# Tuning a nanobody against Fervidicoccus RNA polymerase subunit G

On DNA-directed RNA polymerase subunit G from Fervidicoccus, this nanobody covers a short helical stretch, a largely hydrophobic patch of strands and the adjoining loops, mostly through CDR2.

Target: MTMTSLKFENLEISKISPSIIPSVFESIARSPAGLEVTFEFHAKMQLSYKEGEKLSLSISSQRLEPSGPSSLCGKATLYSIKQKEGKLIYLFSAGGLILRLSSPSQLEGLEVSTDYYFCIDMV

Starting nanobody: QVQLQESGGGLVQAGGSLRLSCAVSGIIFSGAWMYWYRQAPGKQRELVAIIFPYNQWRYADSAKGRFTISRDNTKNTVYLQMDNLKPEDTAVYYCNADDGRGAYWGQGTQVTVSS

In silico complex, binder last:
Amino acid sequence: MTMTSLKFENLEISKISPSIIPSVFESIARSPAGLEVTFEFHAKMQLSYKEGEKLSLSISSQRLEPSGPSSLCGKATLYSIKQKEGKLIYLFSAGGLILRLSSPSQLEGLEVSTDYYFCIDMV
Amino acid sequence: QVQLQESGGGLVQAGGSLRLSCAVSGIIFSGAWMYWYRQAPGKQRELVAIIFPYNQWRYADSAKGRFTISRDNTKNTVYLQMDNLKPEDTAVYYCNADDGRGAYWGQGTQVTVSS
């Protein structure tokens, strides 16, 4: 049994925009190391993310406890890993909402068709 | 007829734990947005946690790191696990459901945390 625990820090929100799904927003955040995280969240979650704010993302095979203010947590299935222009694109779905990671290098311990817990915390 | 019934409250010493439950009937639970709110004496009702049907959940700042929201669609029940309780957590805790057609409230369950 593989135990996975990943943490990505210093993700700065560069864009927040409406998704194609009504009342859902898409946030794009980037780290200095070249990781790009895209995630969707629903307006009813009462979150107030803004461009320029810093986030952290935790991904784990075990349920996470929130560690920062206004945490968005979930359970998502990694359903695909794609290779594009020298980057690896990890596609997760949380009940139909997107969590997508574009990484310049392979992320350790992530397997397709596997469920993971995540939390996005404001710093 | 929609019914929300909270249970699991009570008196607990600081540092202790409680698990609140809210049993829901009269709506399609699996598609409902479920909320926990609390109201302390003399204060406005405040959000504690949200869980929605798409495997995402959120906590208010006052709950982070200590409370866990979850749901069991086979039992039509939402839970709030409260750990490391503090006297300032003393409040009536309310379950709230939104099924897109209406918003429904339970009667509340008292949580009292003694120092």
């Amino acid at each position: 049994m593989t135990m996975t625990s990943l943490k990505f820090e210093n993700l700065e929100i560069s864009k927040i925009s409406p998704s194609i799904i009504p009342s859902v927003f898409e946030s794009i955040a980037r780290s200095p190391a070249g990781l790009e995280v895209t995630f969707e969240f629903h307006a009813k979650m009462q979150l107030s993310y803004k461009e320029g704010e810093k986030l952290s993302l935790s991904i784990s095979s075990q349920r996470l406890e929130p560690s920062g203010p206004s945490s968005l947590c979930g359970k998502a299935t990694l359903y695909s890993i794609k290779q594009k222009e020298g980057k690896l694109i990890y596609l997760f779905s949380a009940g139909g909402l997107i969590l997508r990671l574009s990484s310049p290098s392979q992320l350790e311990g992530l397997e397709v068709s596997t469920d993971y817990y995540f939390c996005i915390d404001m710093v | 007829q929609v019914q929300l019934q909270e249970s699991g409250g009570g008196l607990v010493q600081a540092g202790g734990s409680l698990r609140l439950s809210c049993a829901v009937s009269g709506i399609i639970f699996s598609g409902a947005w479920m909320y926990w709110y609390r109201q302390a004496p003399g204060k406005q009702r405040e959000l504690v946690a949200i869980i929605f049907p798409y495997n995402q959940w959120r906590y208010a700042d006052s709950a982070k790191g200590r409370f866990t929201i979850s749901r069991d669609n086979t039992k039509n029940t939402v839970y709030l696990q409260m750990d490391n309780l503090k006297p300032e957590d003393t409040a009536v805790y309310y379950c709230n459901a939104d099924d897109g057609r209406g918003a429904y409230w339970g009667q509340g369950t008292q949580v009292t945390v003694s120092s």

Numbering is sequential along each chain, with no antibody scheme. All structures and binding effects are computed rather than measured, and may be mistaken.

## 1. Gln56 to Trp

The binder's Gln56, changed here to Trp, hydrogen-bonds to the target's Glu40 backbone and touches Leu72. With this change, the nanobody is predicted to bind about as before, so the starting design remains the current lead. Trp trades the hydrogen bond for contact with target Met45, Ala94, Leu97 and Phe118, and the gains and costs may cancel.

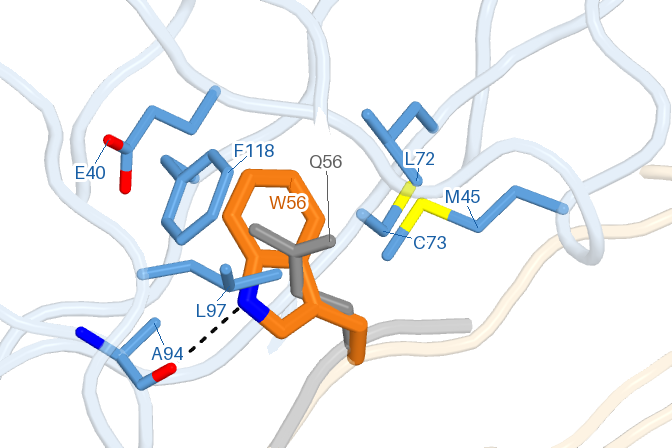
Gln56 to Trp, with the old side chain gray, the new one orange and target residues, including Glu40, Leu72 and Phe118, blue. Each close-up shows one of several predicted models, with close polar atoms joined by dashes; the text counts only contacts that most of the models share.

## 2. Asn55 to Gln, Trp57 to Tyr

Binder Asn55 and Trp57 pair backbone to backbone with target Lys75 and Cys73, and the indole lies against Arg63, Gly74 and Tyr117. Introduced into the current lead, Gln55 and Tyr57 produce a large predicted loss in binding. No reliable pose emerges to show which change is responsible.

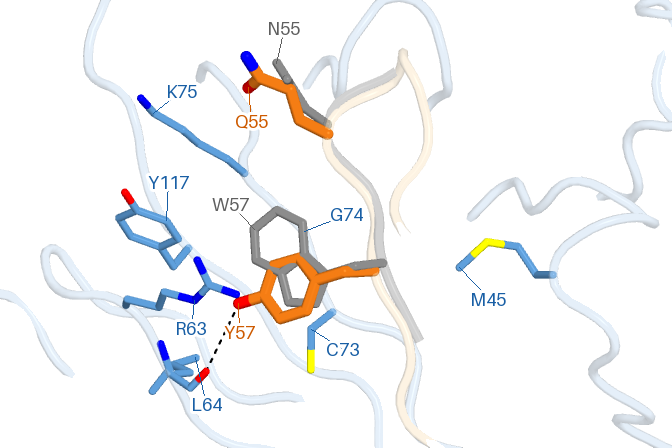
Asn55 to Gln and Trp57 to Tyr near target Arg63, Cys73 and Lys75.

## 3. Trp57 to Met

Now binder Trp57, on the target's Cys73 to Lys75 strand, changes alone. In the Met57 mutant, the modelled hold on the target is far weaker. The pose is uncertain, but a flexible chain probably cannot replace the broad, flat indole.

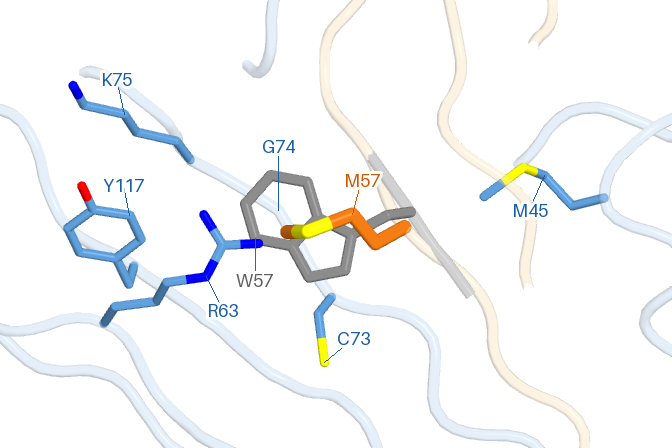
Trp57 to Met, laid onto the earlier design's pose beside target Arg63, Gly74 and Tyr117.

## 4. Gln56 to Met

Binder Gln56, touching target Glu40 and Leu72, becomes Met. The change greatly improves predicted binding, and this mutant becomes the current lead. Met gives up the hydrogen bond and settles among target Met45, Leu72, Gly74, Ala94, Leu97 and Phe118. Trp reaches much the same patch without benefit, so a slim, adaptable shape likely matters alongside hydrophobicity.

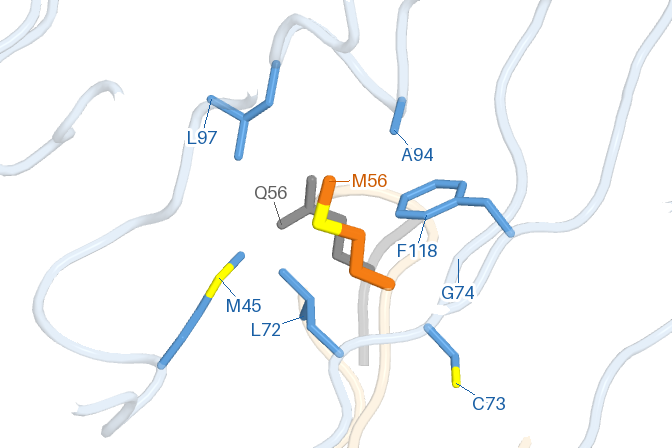
Gln56 to Met among target Leu72, Ala94, Leu97 and Phe118.

## 5. Tyr54 to Leu, Asp98 to Asn

Binder Tyr54 rests on target His42, Met45 and Leu97, while binder Asp98 forms a salt bridge with target Lys44. If Leu54 and Asn98 go in, the current lead is expected to remain much the better binder. Leu shifts to target Gly95, and Asn keeps only a hydrogen bond to Lys44. Lost ring packing, lost charge or both could be responsible.

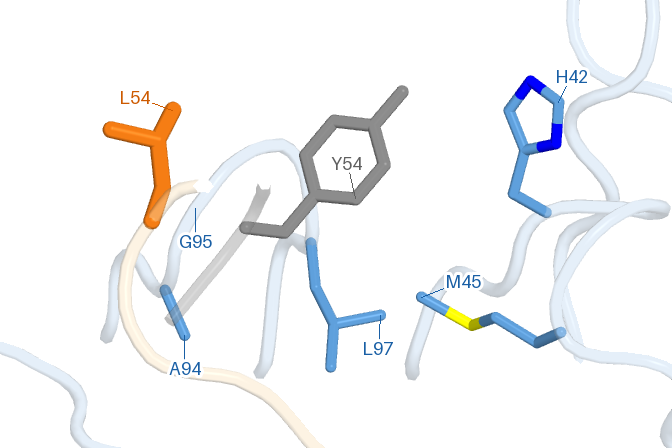
Tyr54 to Leu near target His42, Met45 and Gly95.

## 6. Ile50 to Tyr, Tyr54 to Ser

Binder Ile50 grazes target Gln46, and binder Tyr54 covers target His42, Met45 and Leu97. Once Tyr50 and Ser54 are in place, the nanobody is predicted to bind far more loosely. Tyr50 hydrogen-bonds to Gln46, but Ser54 reaches only target Gly95 and Leu97. Losing the ring at 54 may outweigh the new bond.

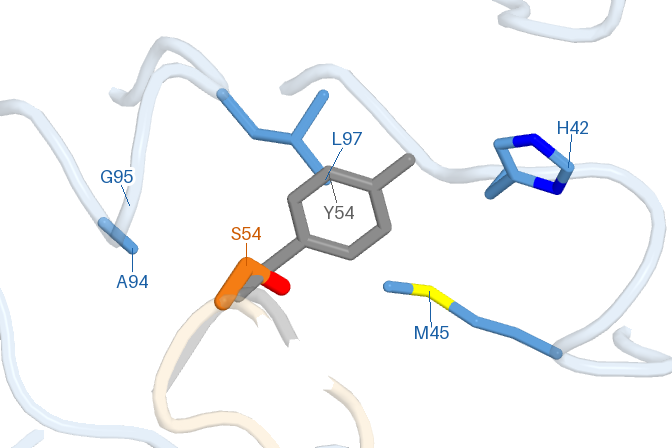
Tyr54 to Ser near target His42, Gly95 and Leu97.

## 7. Phe52 to Ile, Asn55 to Lys

Binder Phe52 touches target Met45 and Leu72, and binder Asn55 pairs with the target's Lys75 backbone. Together, Ile52 and Lys55 produce essentially no change in computed binding, and neither is kept. Ile retains Met45, while Lys preserves the backbone bond and adds target Ala94 and Gly95. That bond needs no particular side chain, which may explain the tolerance.

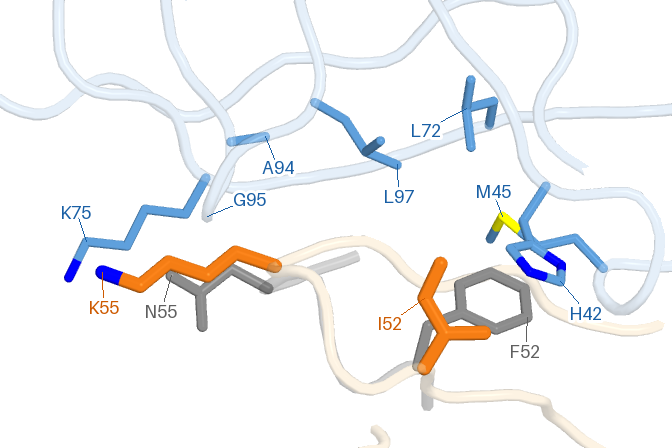
Phe52 to Ile and Asn55 to Lys near target Met45, Lys75 and Ala94.

## 8. Trp57 to Ile, Arg58 to Asn

Binder Trp57 lies against target Arg63, Cys73, Gly74 and Tyr117, while its neighbour Arg58 skims target Met45 to Leu47 and Ser71. In the mutant with Ile57 and Asn58, the predicted hold is far weaker. The binder cannot be placed reliably; judging by Met57, removing the indole could be explanation enough.

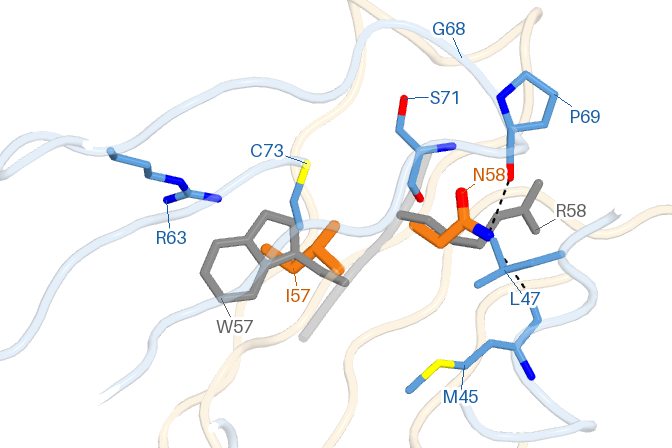
Trp57 to Ile and Arg58 to Asn near target Leu47, Arg63 and Cys73.

## 9. Tyr35 to Trp, Asp98 to Ser

Binder Tyr35 brushes target Gln46, and binder Asp98 pairs with target Lys44. Changing them to Trp and Ser weakens predicted binding. Trp still makes only glancing contact, and Ser hardly reaches Lys44, so the missing salt bridge is the likelier cause.

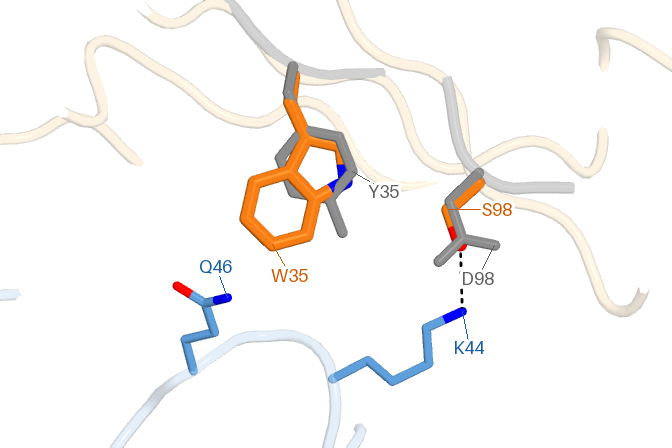
Tyr35 to Trp and Asp98 to Ser beside target Lys44 and Gln46.

## 10. Trp33 to Leu

Trp33, in CDR1, spans target His42, Lys44 and Met45. If Leu replaces it, the current lead is predicted to stay the better binder. Leu keeps only Lys44, suggesting that this stretch needs a wide ring to cover it.

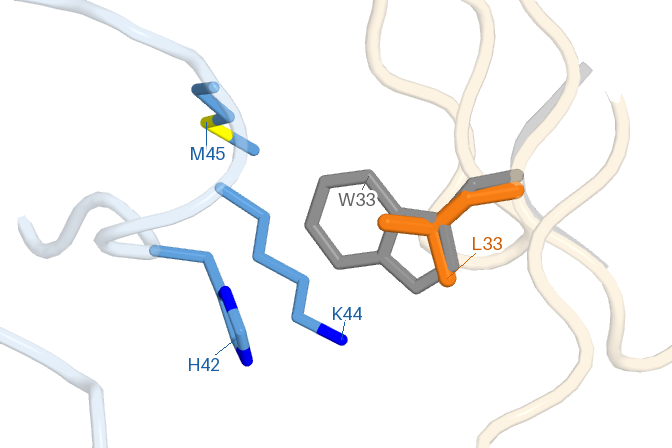
Trp33 to Leu beside target His42, Lys44 and Met45.

## 11. Tyr35 to Arg, Ile50 to His

Binder Tyr35 and Ile50 both sit just within reach of target Gln46. Once they become Arg and His, the nanobody is predicted to bind more tightly, and both changes join the current lead. Each lightly touches target Lys44 and Gln46, and His also grazes Met45. Such faint contacts do not explain the gain.

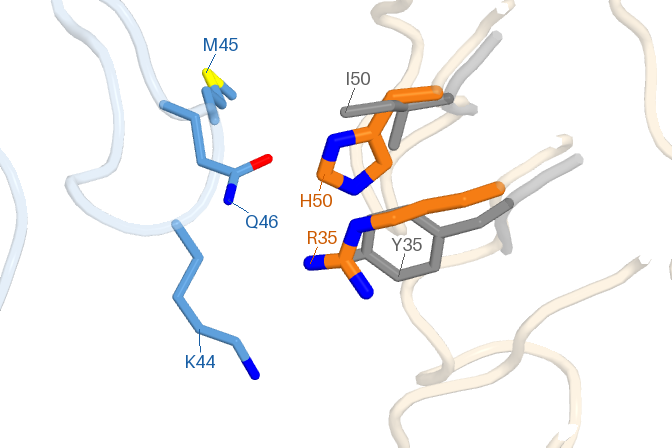
Tyr35 to Arg and Ile50 to His near target Lys44, Met45 and Gln46.

## 12. Phe52 to Leu, Asp98 to Glu

Binder Phe52 leans on target Met45 and Leu72, and binder Asp98 bridges to target Lys44. Brought into the current lead, Leu52 and Glu98 produce a large loss in modelled binding. Leu loses Leu72 and binder Tyr54 leaves Met45, yet the salt bridge survives. The Ile52 mutant sheds those contacts too, so the size of this drop is unexplained.

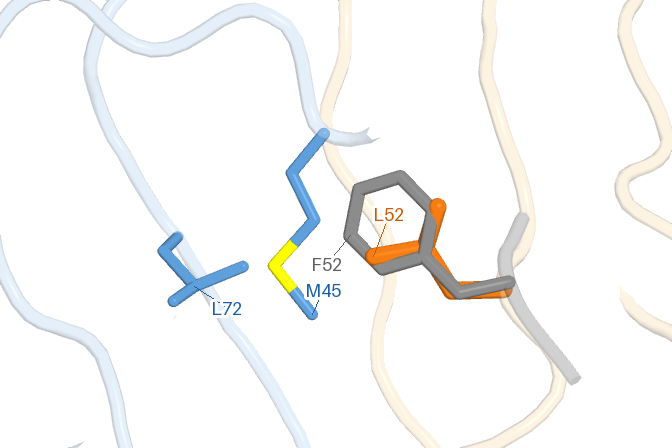
Phe52 to Leu beside target Met45 and Leu72.

## 13. Phe52 to His, Trp57 to Phe

Binder Phe52 contacts target Met45 and Leu72, while binder Trp57 covers the target strand around Cys73. In the mutant with His52 and Phe57, the computed hold is much weaker. No dependable pose results, as with earlier Trp57 replacements, hinting that a smaller aromatic ring is insufficient, though His52 may contribute.

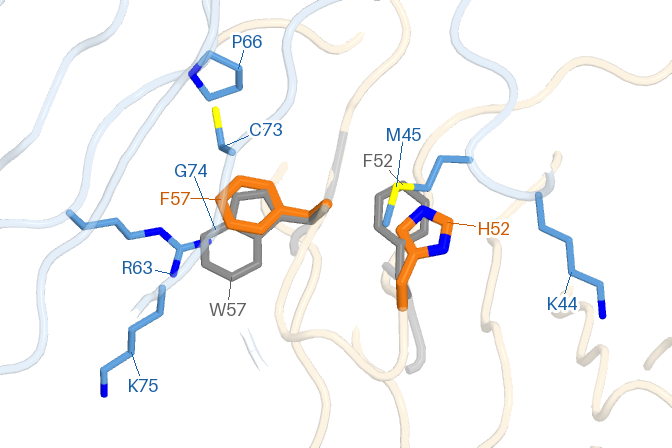
Phe52 to His and Trp57 to Phe near target Met45, Arg63 and Cys73.

## 14. His50 to Ile, Phe52 to Asp

Binder His50 skims target Lys44 to Gln46, and binder Phe52 meets target Met45 and Leu72. Restoring Ile50 while introducing Asp52 improves predicted binding, giving a new current lead. Ile sits against Met45 and Gln46, and Asp still touches Met45. Binder Arg35 and Arg58 gain hydrogen bonds to the target backbone at Lys44 and Met45, respectively. The smaller residues may let these arginines settle in, though neither change is tested alone.

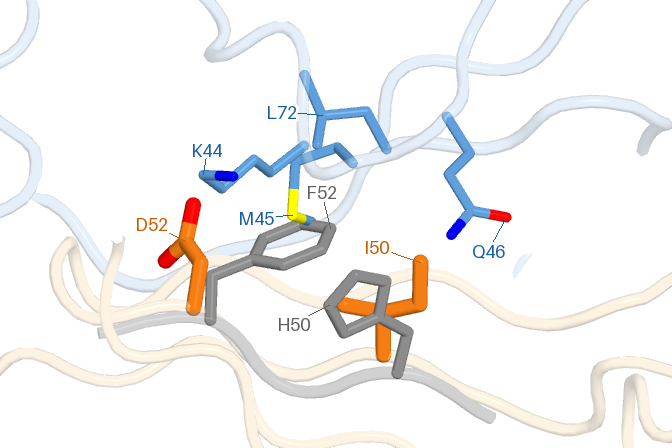
His50 to Ile and Phe52 to Asp near target Lys44, Met45 and Gln46.

## 15. Tyr54 to Met, Arg58 to Ile

Binder Tyr54 touches target His42 and Leu97, and binder Arg58 now hydrogen-bonds to the target backbone at Met45 and Gln46. If Met54 and Ile58 go in, the current lead is expected to remain the better binder by far. Met loses His42, while Ile contacts target Met45, Leu47, Ser71 and Leu72 without those hydrogen bonds. Either loss could matter.

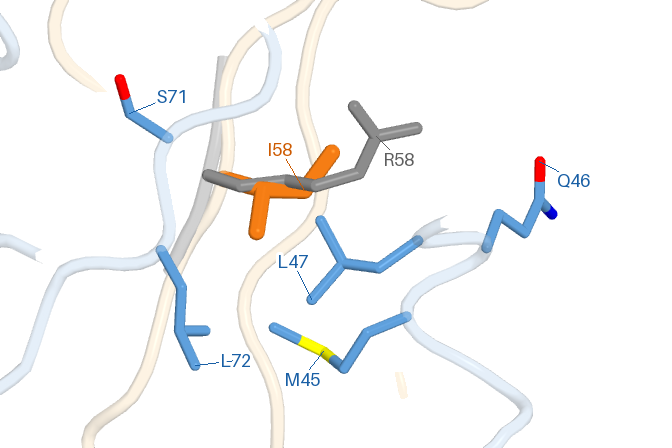
Arg58 to Ile near target Met45, Gln46 and Leu47.

## 16. Trp57 to Val, Asp98 to His

Binder Trp57 rests against target Arg63, Cys73, Gly74 and Tyr117, and binder Asp98 pairs with target Lys44. With Val57 and His98 in place, the nanobody is predicted to bind far more loosely. There is no trustworthy pose, but removing both the indole and the negative charge plausibly undermines separate anchors.

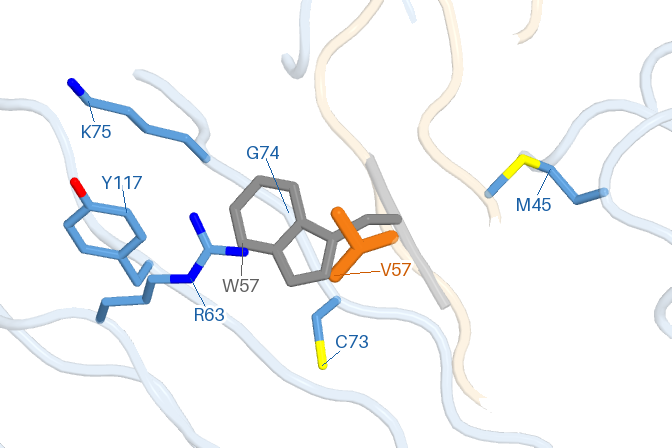
Trp57 to Val, laid onto the earlier design's pose beside target Arg63, Cys73 and Tyr117.

## What the target wants from a binder

The best design is mutant 14, predicted to bind far better than the start, with a confidently modelled interface. It carries Tyr35 to Arg, Phe52 to Asp and Gln56 to Met.

Final nanobody: QVQLQESGGGLVQAGGSLRLSCAVSGIIFSGAWMRWYRQAPGKQRELVAIIDPYNMWRYADSAKGRFTISRDNTKNTVYLQMDNLKPEDTAVYYCNADDGRGAYWGQGTQVTVSS

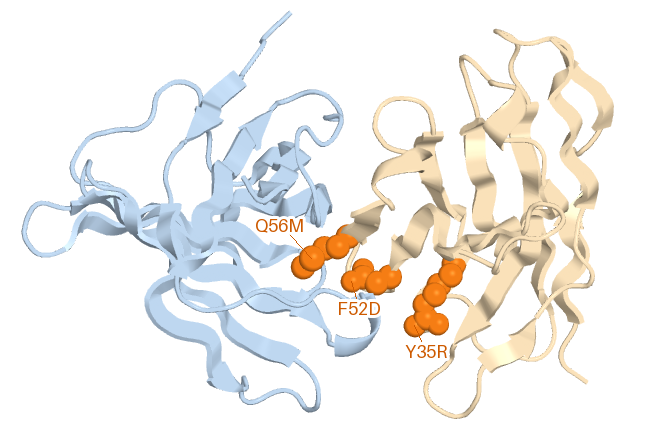
The final complex, with the target pale blue, the binder pale orange and side chains that differ from the start as orange spheres.

The predictions favor a binder built around Trp57, against the target's Cys73 strand, and a flexible hydrophobic Met56, in the patch formed by target Leu72, Ala94, Leu97 and Phe118. They also favor the broad ring of Trp33 over target His42 and Lys44. Single changes support each of these.

Paired changes suggest, less firmly, keeping the binder's aromatic Tyr54, Asp98 opposite target Lys44, and Arg35 and Arg58 as hydrogen-bond donors to the target backbone, accompanied by Ile50 and Asp52. Binder position 55 appears to work mainly through its backbone.

The predictions argue against replacing Trp57, shrinking the rings at 33 or 54, or removing the charge at 98. Extra bulk at 56 brings no computed benefit, so fit seems to count for more than simply touching more of the target.